# Mutating a minibinder against a four helix bundle protein

The target was a four helix bundle protein from Cytophagales.

Target sequence: MFDFQKLTVYHRSKDFRKSIRSLIFENKFDRTTRDQLSRASMSIALNIAEGSSRFTLKDRKHFMVISRGSVFECLAILELLKESQEIT

Starting binder: DLAAALAALFEILGEIDPSDEARRAFVREMLRRMQRKPFKDARRARRFEAYLEGKIPPSELFQ

Backbone model:
Amino acid sequence: MFDFQKLTVYHRSKDFRKSIRSLIFENKFDRTTRDQLSRASMSIALNIAEGSSRFTLKDRKHFMVISRGSVFECLAILELLKESQEIT
Amino acid sequence: DLAAALAALFEILGEIDPSDEARRAFVREMLRRMQRKPFKDARRARRFEAYLEGKIPPSELFQ
């Protein structure tokens, strides 16, 4: 099995983190908000990498579910920031 | 910007779940939020509805 798909997903998660870092830099979020968003965005990439190292479908699915949850966590945080007008 | 961040999340979901169930769940959640501020956007909501109906491919969702 080739890991080409994992590399693509890893690069996409890195690009997302770059977008998040730019948002944080441009908008001067408080420390708690920066930590929450940074943690959630990192969790996406880390759990994708963890799942890619597993041999069983059950373990791989487990980490993909965690990554998916982190995606929706990022969505919720971004909505709160937009609602409070802390991002444009 | 925010749209770029949302598009990136959508693409990541496609790579995580080849069945597209996660992408469809994301789009349904976005549609729910588009009924209310701050995401309200009738034009984009129509595109998201078309995606869920199978009328447009994922690549056209954020154009």

Every structure and binding change described here came from computational prediction, not measurement.

## Trial 1: D1M

With D1M, the modelled interaction got stronger, making this variant the incumbent. Neither aspartate nor methionine at the binder's first position held a steady target contact. Elsewhere, binder Leu13 and Ala25 gained packing against the target's Phe72 while other contacts lapsed, so any benefit was probably indirect.

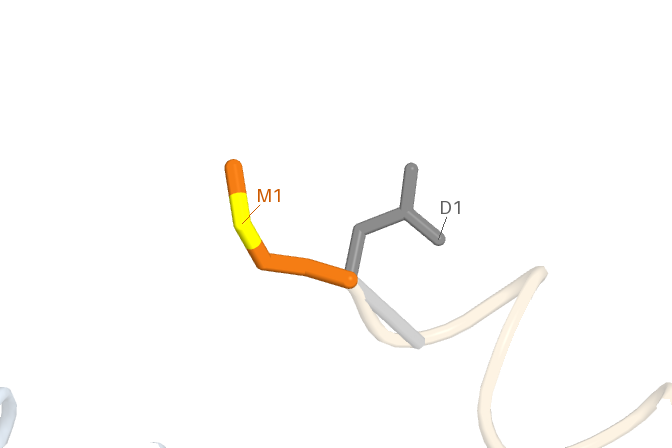
D1M, with the old side chain gray and the new one orange; target residues, blue in these close-ups, are too distant to appear. These views use one predicted model apiece and draw its polar contacts as dashes; the discussion ignores those that don't recur across predictions.

## Trial 2: R33Y

R33Y left the modelled interface about level with the incumbent and was not kept. Binder Arg33 had packed against target Glu79 and formed a salt bridge with Glu83. Tyrosine gave up the bridge but lay against Glu79 and Lys82, suggesting the charge was dispensable.

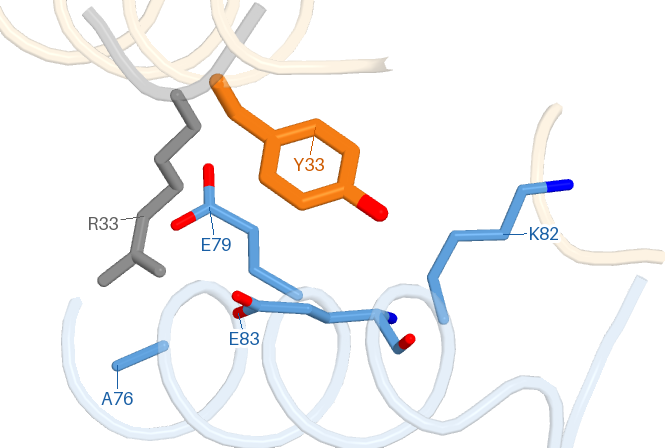
R33Y beside target Ala76, Glu79, Lys82 and Glu83.

## Trial 3: L13Q and A25V

Together, L13Q and A25V were predicted to destabilize the complex severely. Binder Leu13 had nestled against target Arg68, Val71 and Phe72, whereas glutamine found no lasting contact. Val25 only grazed Phe72, where alanine had packed. A polar amide probably suited this greasy patch poorly, though either mutation could have contributed.

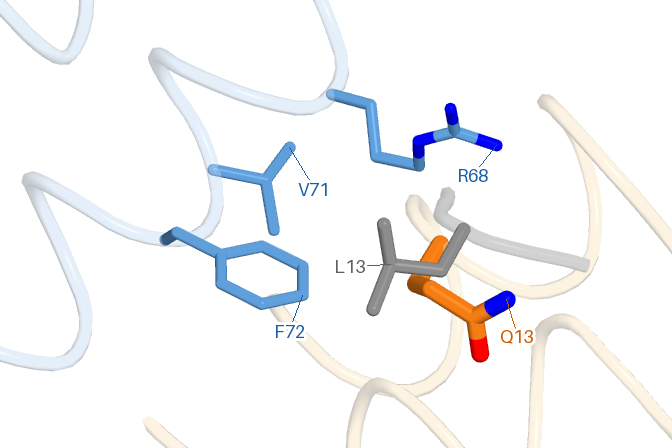
L13Q with target Arg68, Val71 and Phe72.

## Trial 4: L9V and E29K

L9V with E29K made little predicted difference, and the incumbent stayed. At binder position 9, valine retained the target's Phe16 and Val71 and traded Cys74 for Leu75. Lys29 lost the glutamate's contact with Leu75. A smaller hydrophobic residue apparently sufficed at 9, at least in this pairing.

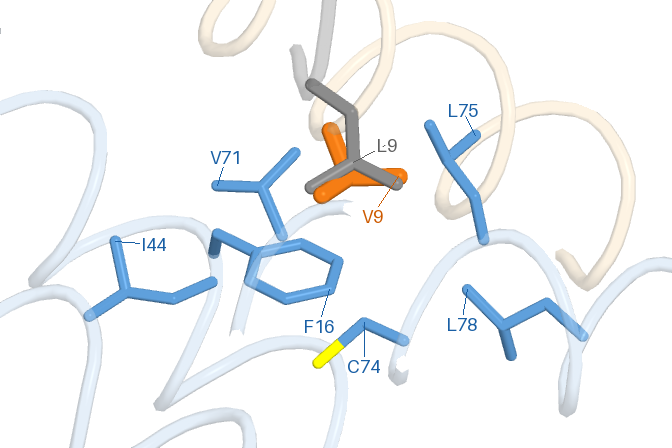
L9V among target Phe16, Val71, Cys74 and Leu75.

## Trial 5: E15L and I16F

The modelled interaction got weaker with E15L and I16F. Binder Leu15 kept target Val9 and added Thr8 and Arg12, while Phe16 on the binder added Val9 and Val71 to the isoleucine's partners. However, binder Ala22, Ala25 and Glu29 lost target contacts, so the new bulk may have displaced the second helix.

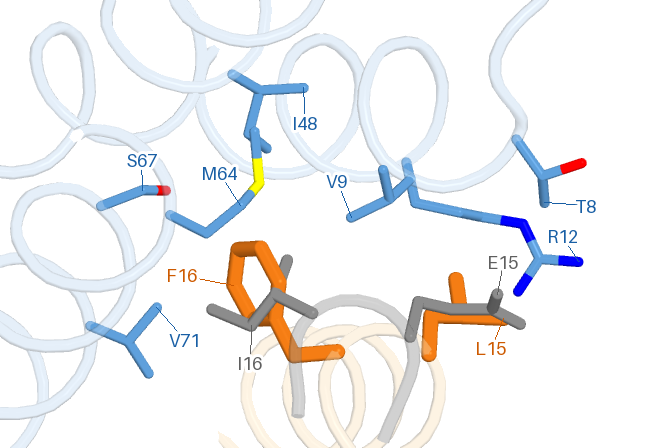
I16F and E15L near target Val9, Arg12, Ile48 and Met64.

## Trial 6: I16P

I16P made the modelled interface deteriorate sharply, leaving no reliable docking arrangement. Binder Ile16 had rested against target Ile48, Met64, Ser67 and Arg68. Proline has less reach and no backbone NH for helical hydrogen bonding, so it may have disrupted both packing and the end of the first helix.

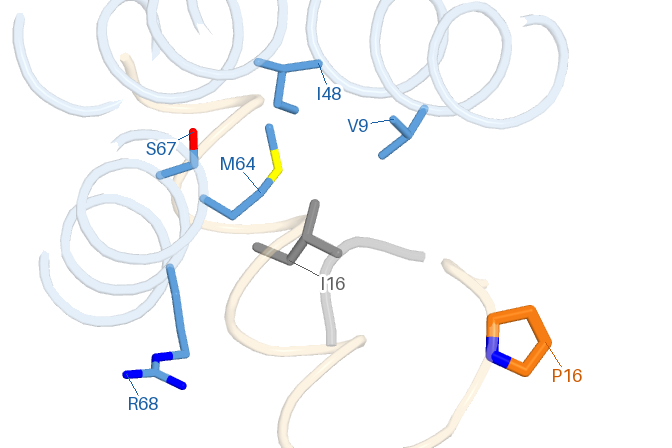
I16P laid onto the earlier design's pose, near target Ile48, Met64, Ser67 and Arg68.

## Trial 7: D17E and R33N

Predicted stability hardly moved with D17E and R33N, and neither was retained. Glutamate at binder position 17 preserved the aspartate's salt bridge to target Arg68. Asn33 lost the bridge to target Glu83 and only brushed Glu79, again suggesting that arginine was optional there.

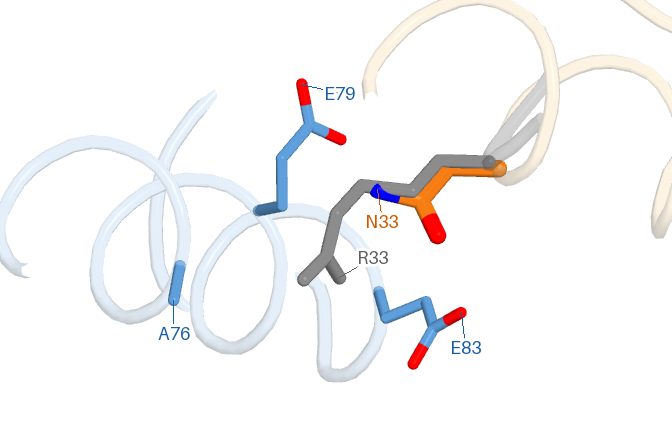
R33N facing target Ala76, Glu79 and Glu83.

## Trial 8: E15L and F26G

Combining E15L with F26G greatly weakened the modelled interaction, and the binder could not be placed with confidence. Its Glu15 had touched target Val9, and its Phe26 had covered Phe72 and Leu75. Glycine removes that aromatic surface and favors helices poorly, a plausible cause, although E15L was never tested alone.

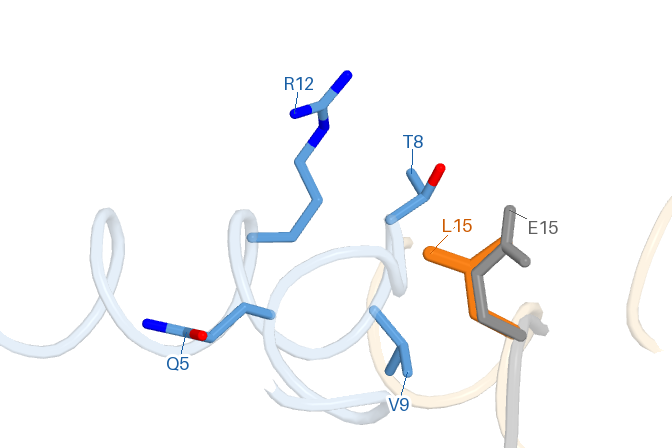
E15L near target Gln5, Thr8, Val9 and Arg12.

## Trial 9: A22Y and F26V

A22Y plus F26V was predicted to destabilize the complex heavily, with the binding position left uncertain. Tyrosine may have been too large where binder Ala22 met target Arg68, and valine too short to replace Phe26 against target Phe72 and Leu75. Their effects could not be separated.

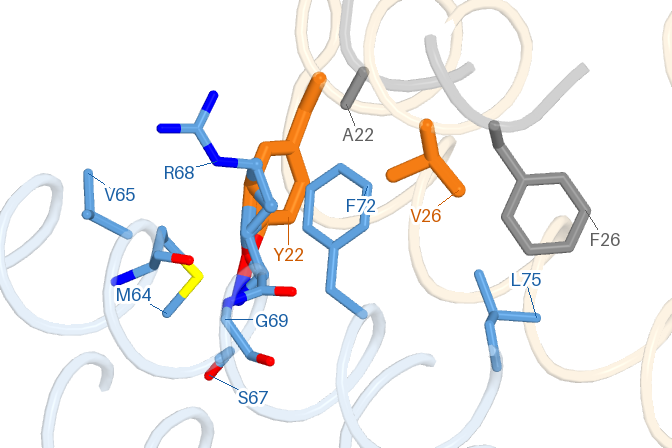
A22Y and F26V opposite target Arg68, Phe72 and Leu75.

## Trial 10: A22Q

Under A22Q, the modelled interface deteriorated. Binder Gln22 kept the alanine's packing against target Arg68 and added a hydrogen bond to it, but binder Ile16 lost target Ile48, Ser67 and Arg68. The longer side chain seemed to gain its bond at the expense of packing nearby.

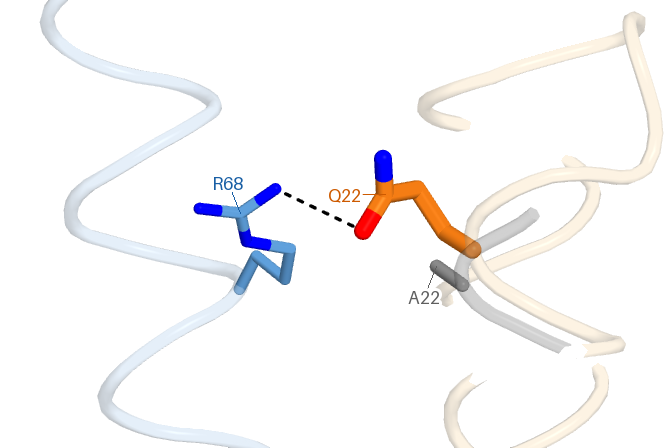
A22Q next to target Arg68.

## Trial 11: L2I and L9K

The modelled interaction became far weaker with L2I and L9K, and no trustworthy pose emerged. Binder Leu2 had contacted target Leu78, Lys82, Ile87 and Thr88, while Leu9 sat against Phe16, Val71 and Cys74. Burying a lysine charge in that nonpolar site was the likelier problem, though L2I may have contributed.

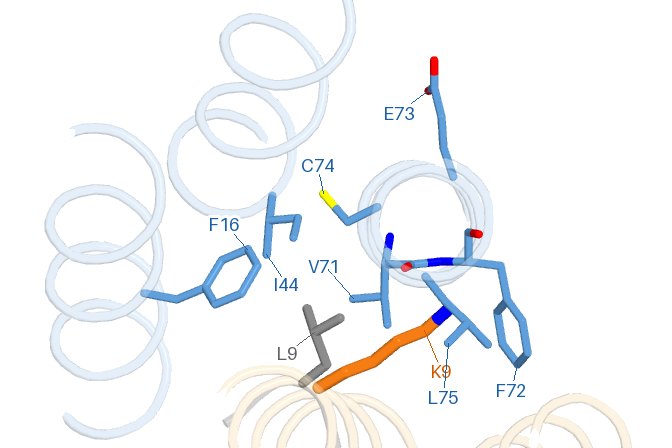
L9K laid onto the earlier design's pose, near target Phe16, Val71 and Cys74.

## Trial 12: A5L and K37S

A5L and K37S were predicted to stabilize the complex, and both entered the incumbent. Binder Ala5 had scarcely reached target Phe16 and Leu78; leucine packed against both, plus Ser19 and Ile20, apparently filling a largely hydrophobic gap. In the binder's loop, Ser37 gave up the lysine's glancing contact with target Glu83.

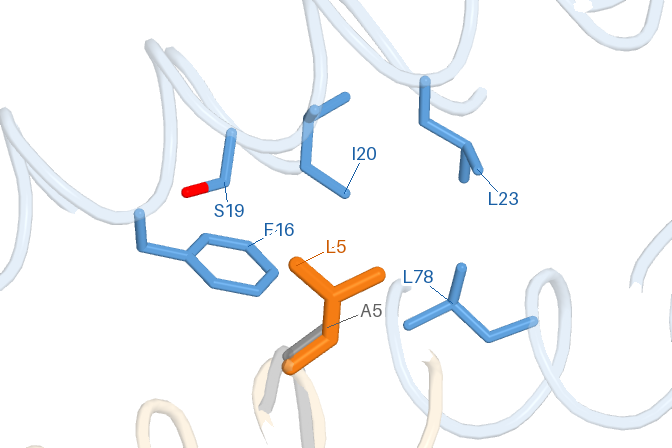
A5L among target Phe16, Ser19, Ile20, Leu23 and Leu78.

## Trial 13: L5A

L5A weakened the modelled interaction, so leucine stayed. Back at binder position 5, alanine lost target Ser19 and Ile20 and only skimmed Phe16 and Leu78. Because Ser37 remained, this reversal isolated the leucine's contribution and supported the idea that its extra packing mattered.

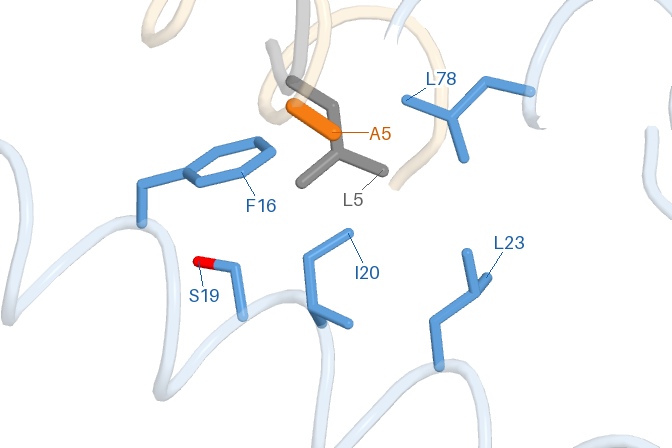
L5A with target Phe16, Ser19, Ile20, Leu23 and Leu78.

## Trial 14: F39N and F48Y

The modelled interface improved with F39N and F48Y, and the pair joined the incumbent. Neither position, both in the binder's third helix, touched the target steadily before or after. Binder Ile16 regained target Ile48 and Arg68, and Asp17 picked up Met64, but other contacts disappeared. These shifts did not clearly explain the gain.

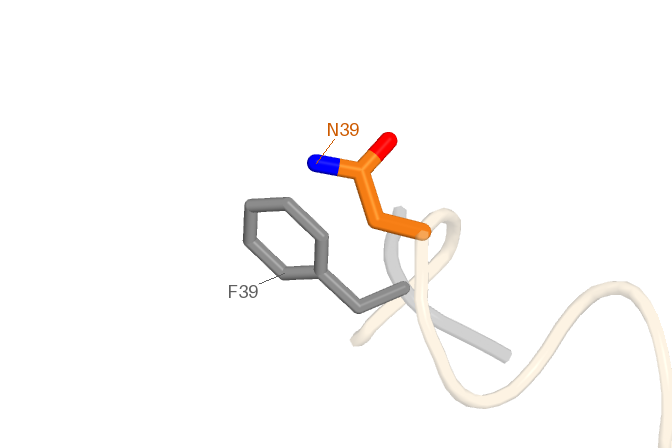
F39N, with no target residue close enough to draw.

## Trial 15: L13V and R33Y

L13V with R33Y left predicted binding essentially unchanged and was not adopted. Binder Val13 kept target Arg68 and exchanged Phe72 for Val71, while Tyr33 matched the arginine's packing against Ala76 and Glu79. Unlike glutamine, valine kept position 13 nonpolar, which may explain why it was tolerated.

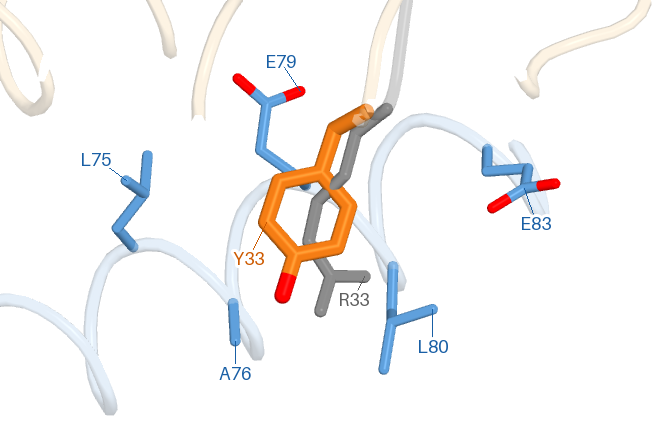
R33Y near target Leu75, Ala76, Glu79 and Glu83.

## Trial 16: L5Q and I12W

With L5Q and I12W, the modelled interface deteriorated badly, and the binder's placement became unreliable. Its Leu5 had packed against target Phe16 and Leu78, and its Ile12 against Arg12, Ser13 and Phe16. Glutamine's polarity, tryptophan's bulk, or both could have spoiled the fit around the target's Phe16.

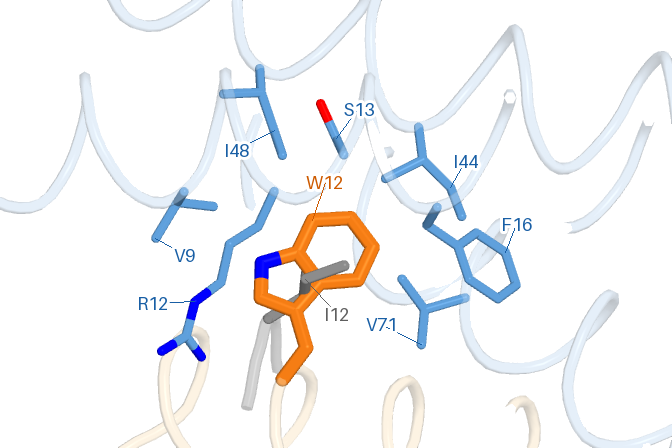
I12W near target Arg12, Ser13, Phe16 and Ile44.

## The final design and what the target wants

The best design came from trial 14 and carried D1M, A5L, K37S, F39N and F48Y. Its modelled interaction was far stronger than the starting binder's, and its interface was predicted with confidence.

Final binder: MLAALLAALFEILGEIDPSDEARRAFVREMLRRMQRSPNKDARRARRYEAYLEGKIPPSELFQ

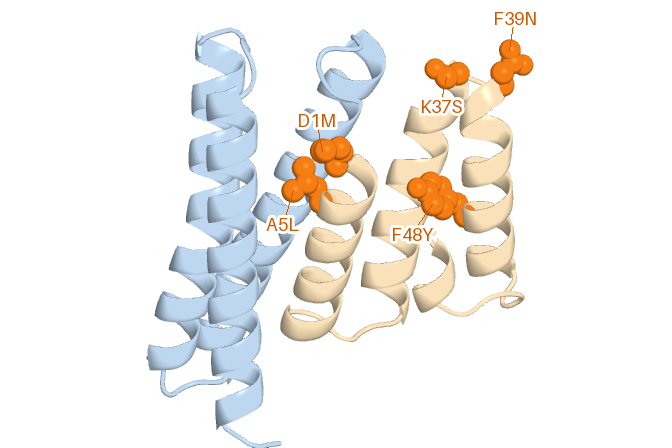
The final complex, with the target pale blue, the binder pale orange and side chains that differ from the start as orange spheres.

The predictions favored medium-sized hydrophobic side chains along the binder's first helix. Leu2, Leu5, Leu9 and Ile12 covered the surface around target Phe16, Val71 and Leu78, with the clearest evidence for leucine over alanine at 5. Binder Leu13 met target Arg68 and Phe72, and Ile16 reached Ile48 and Ser67. Valine was tolerated at 9 and 13 in paired mutations.

On the binder's second helix, the predictions favored a large aromatic at 26, against target Val71, Phe72 and Leu75, and a small residue at 22. Acidic residues at binder positions 15 and 17 complemented target Arg12 and Arg68, while position 33 accepted varied side chains.

The models argued against proline at binder position 16 and glutamine at 22. Less certainly, since these mutations came in pairs, they disfavored polar or charged residues at 5, 9 and 13, aromatic bulk at 12, 16 and 22, leucine at 15, and shrinking Phe26.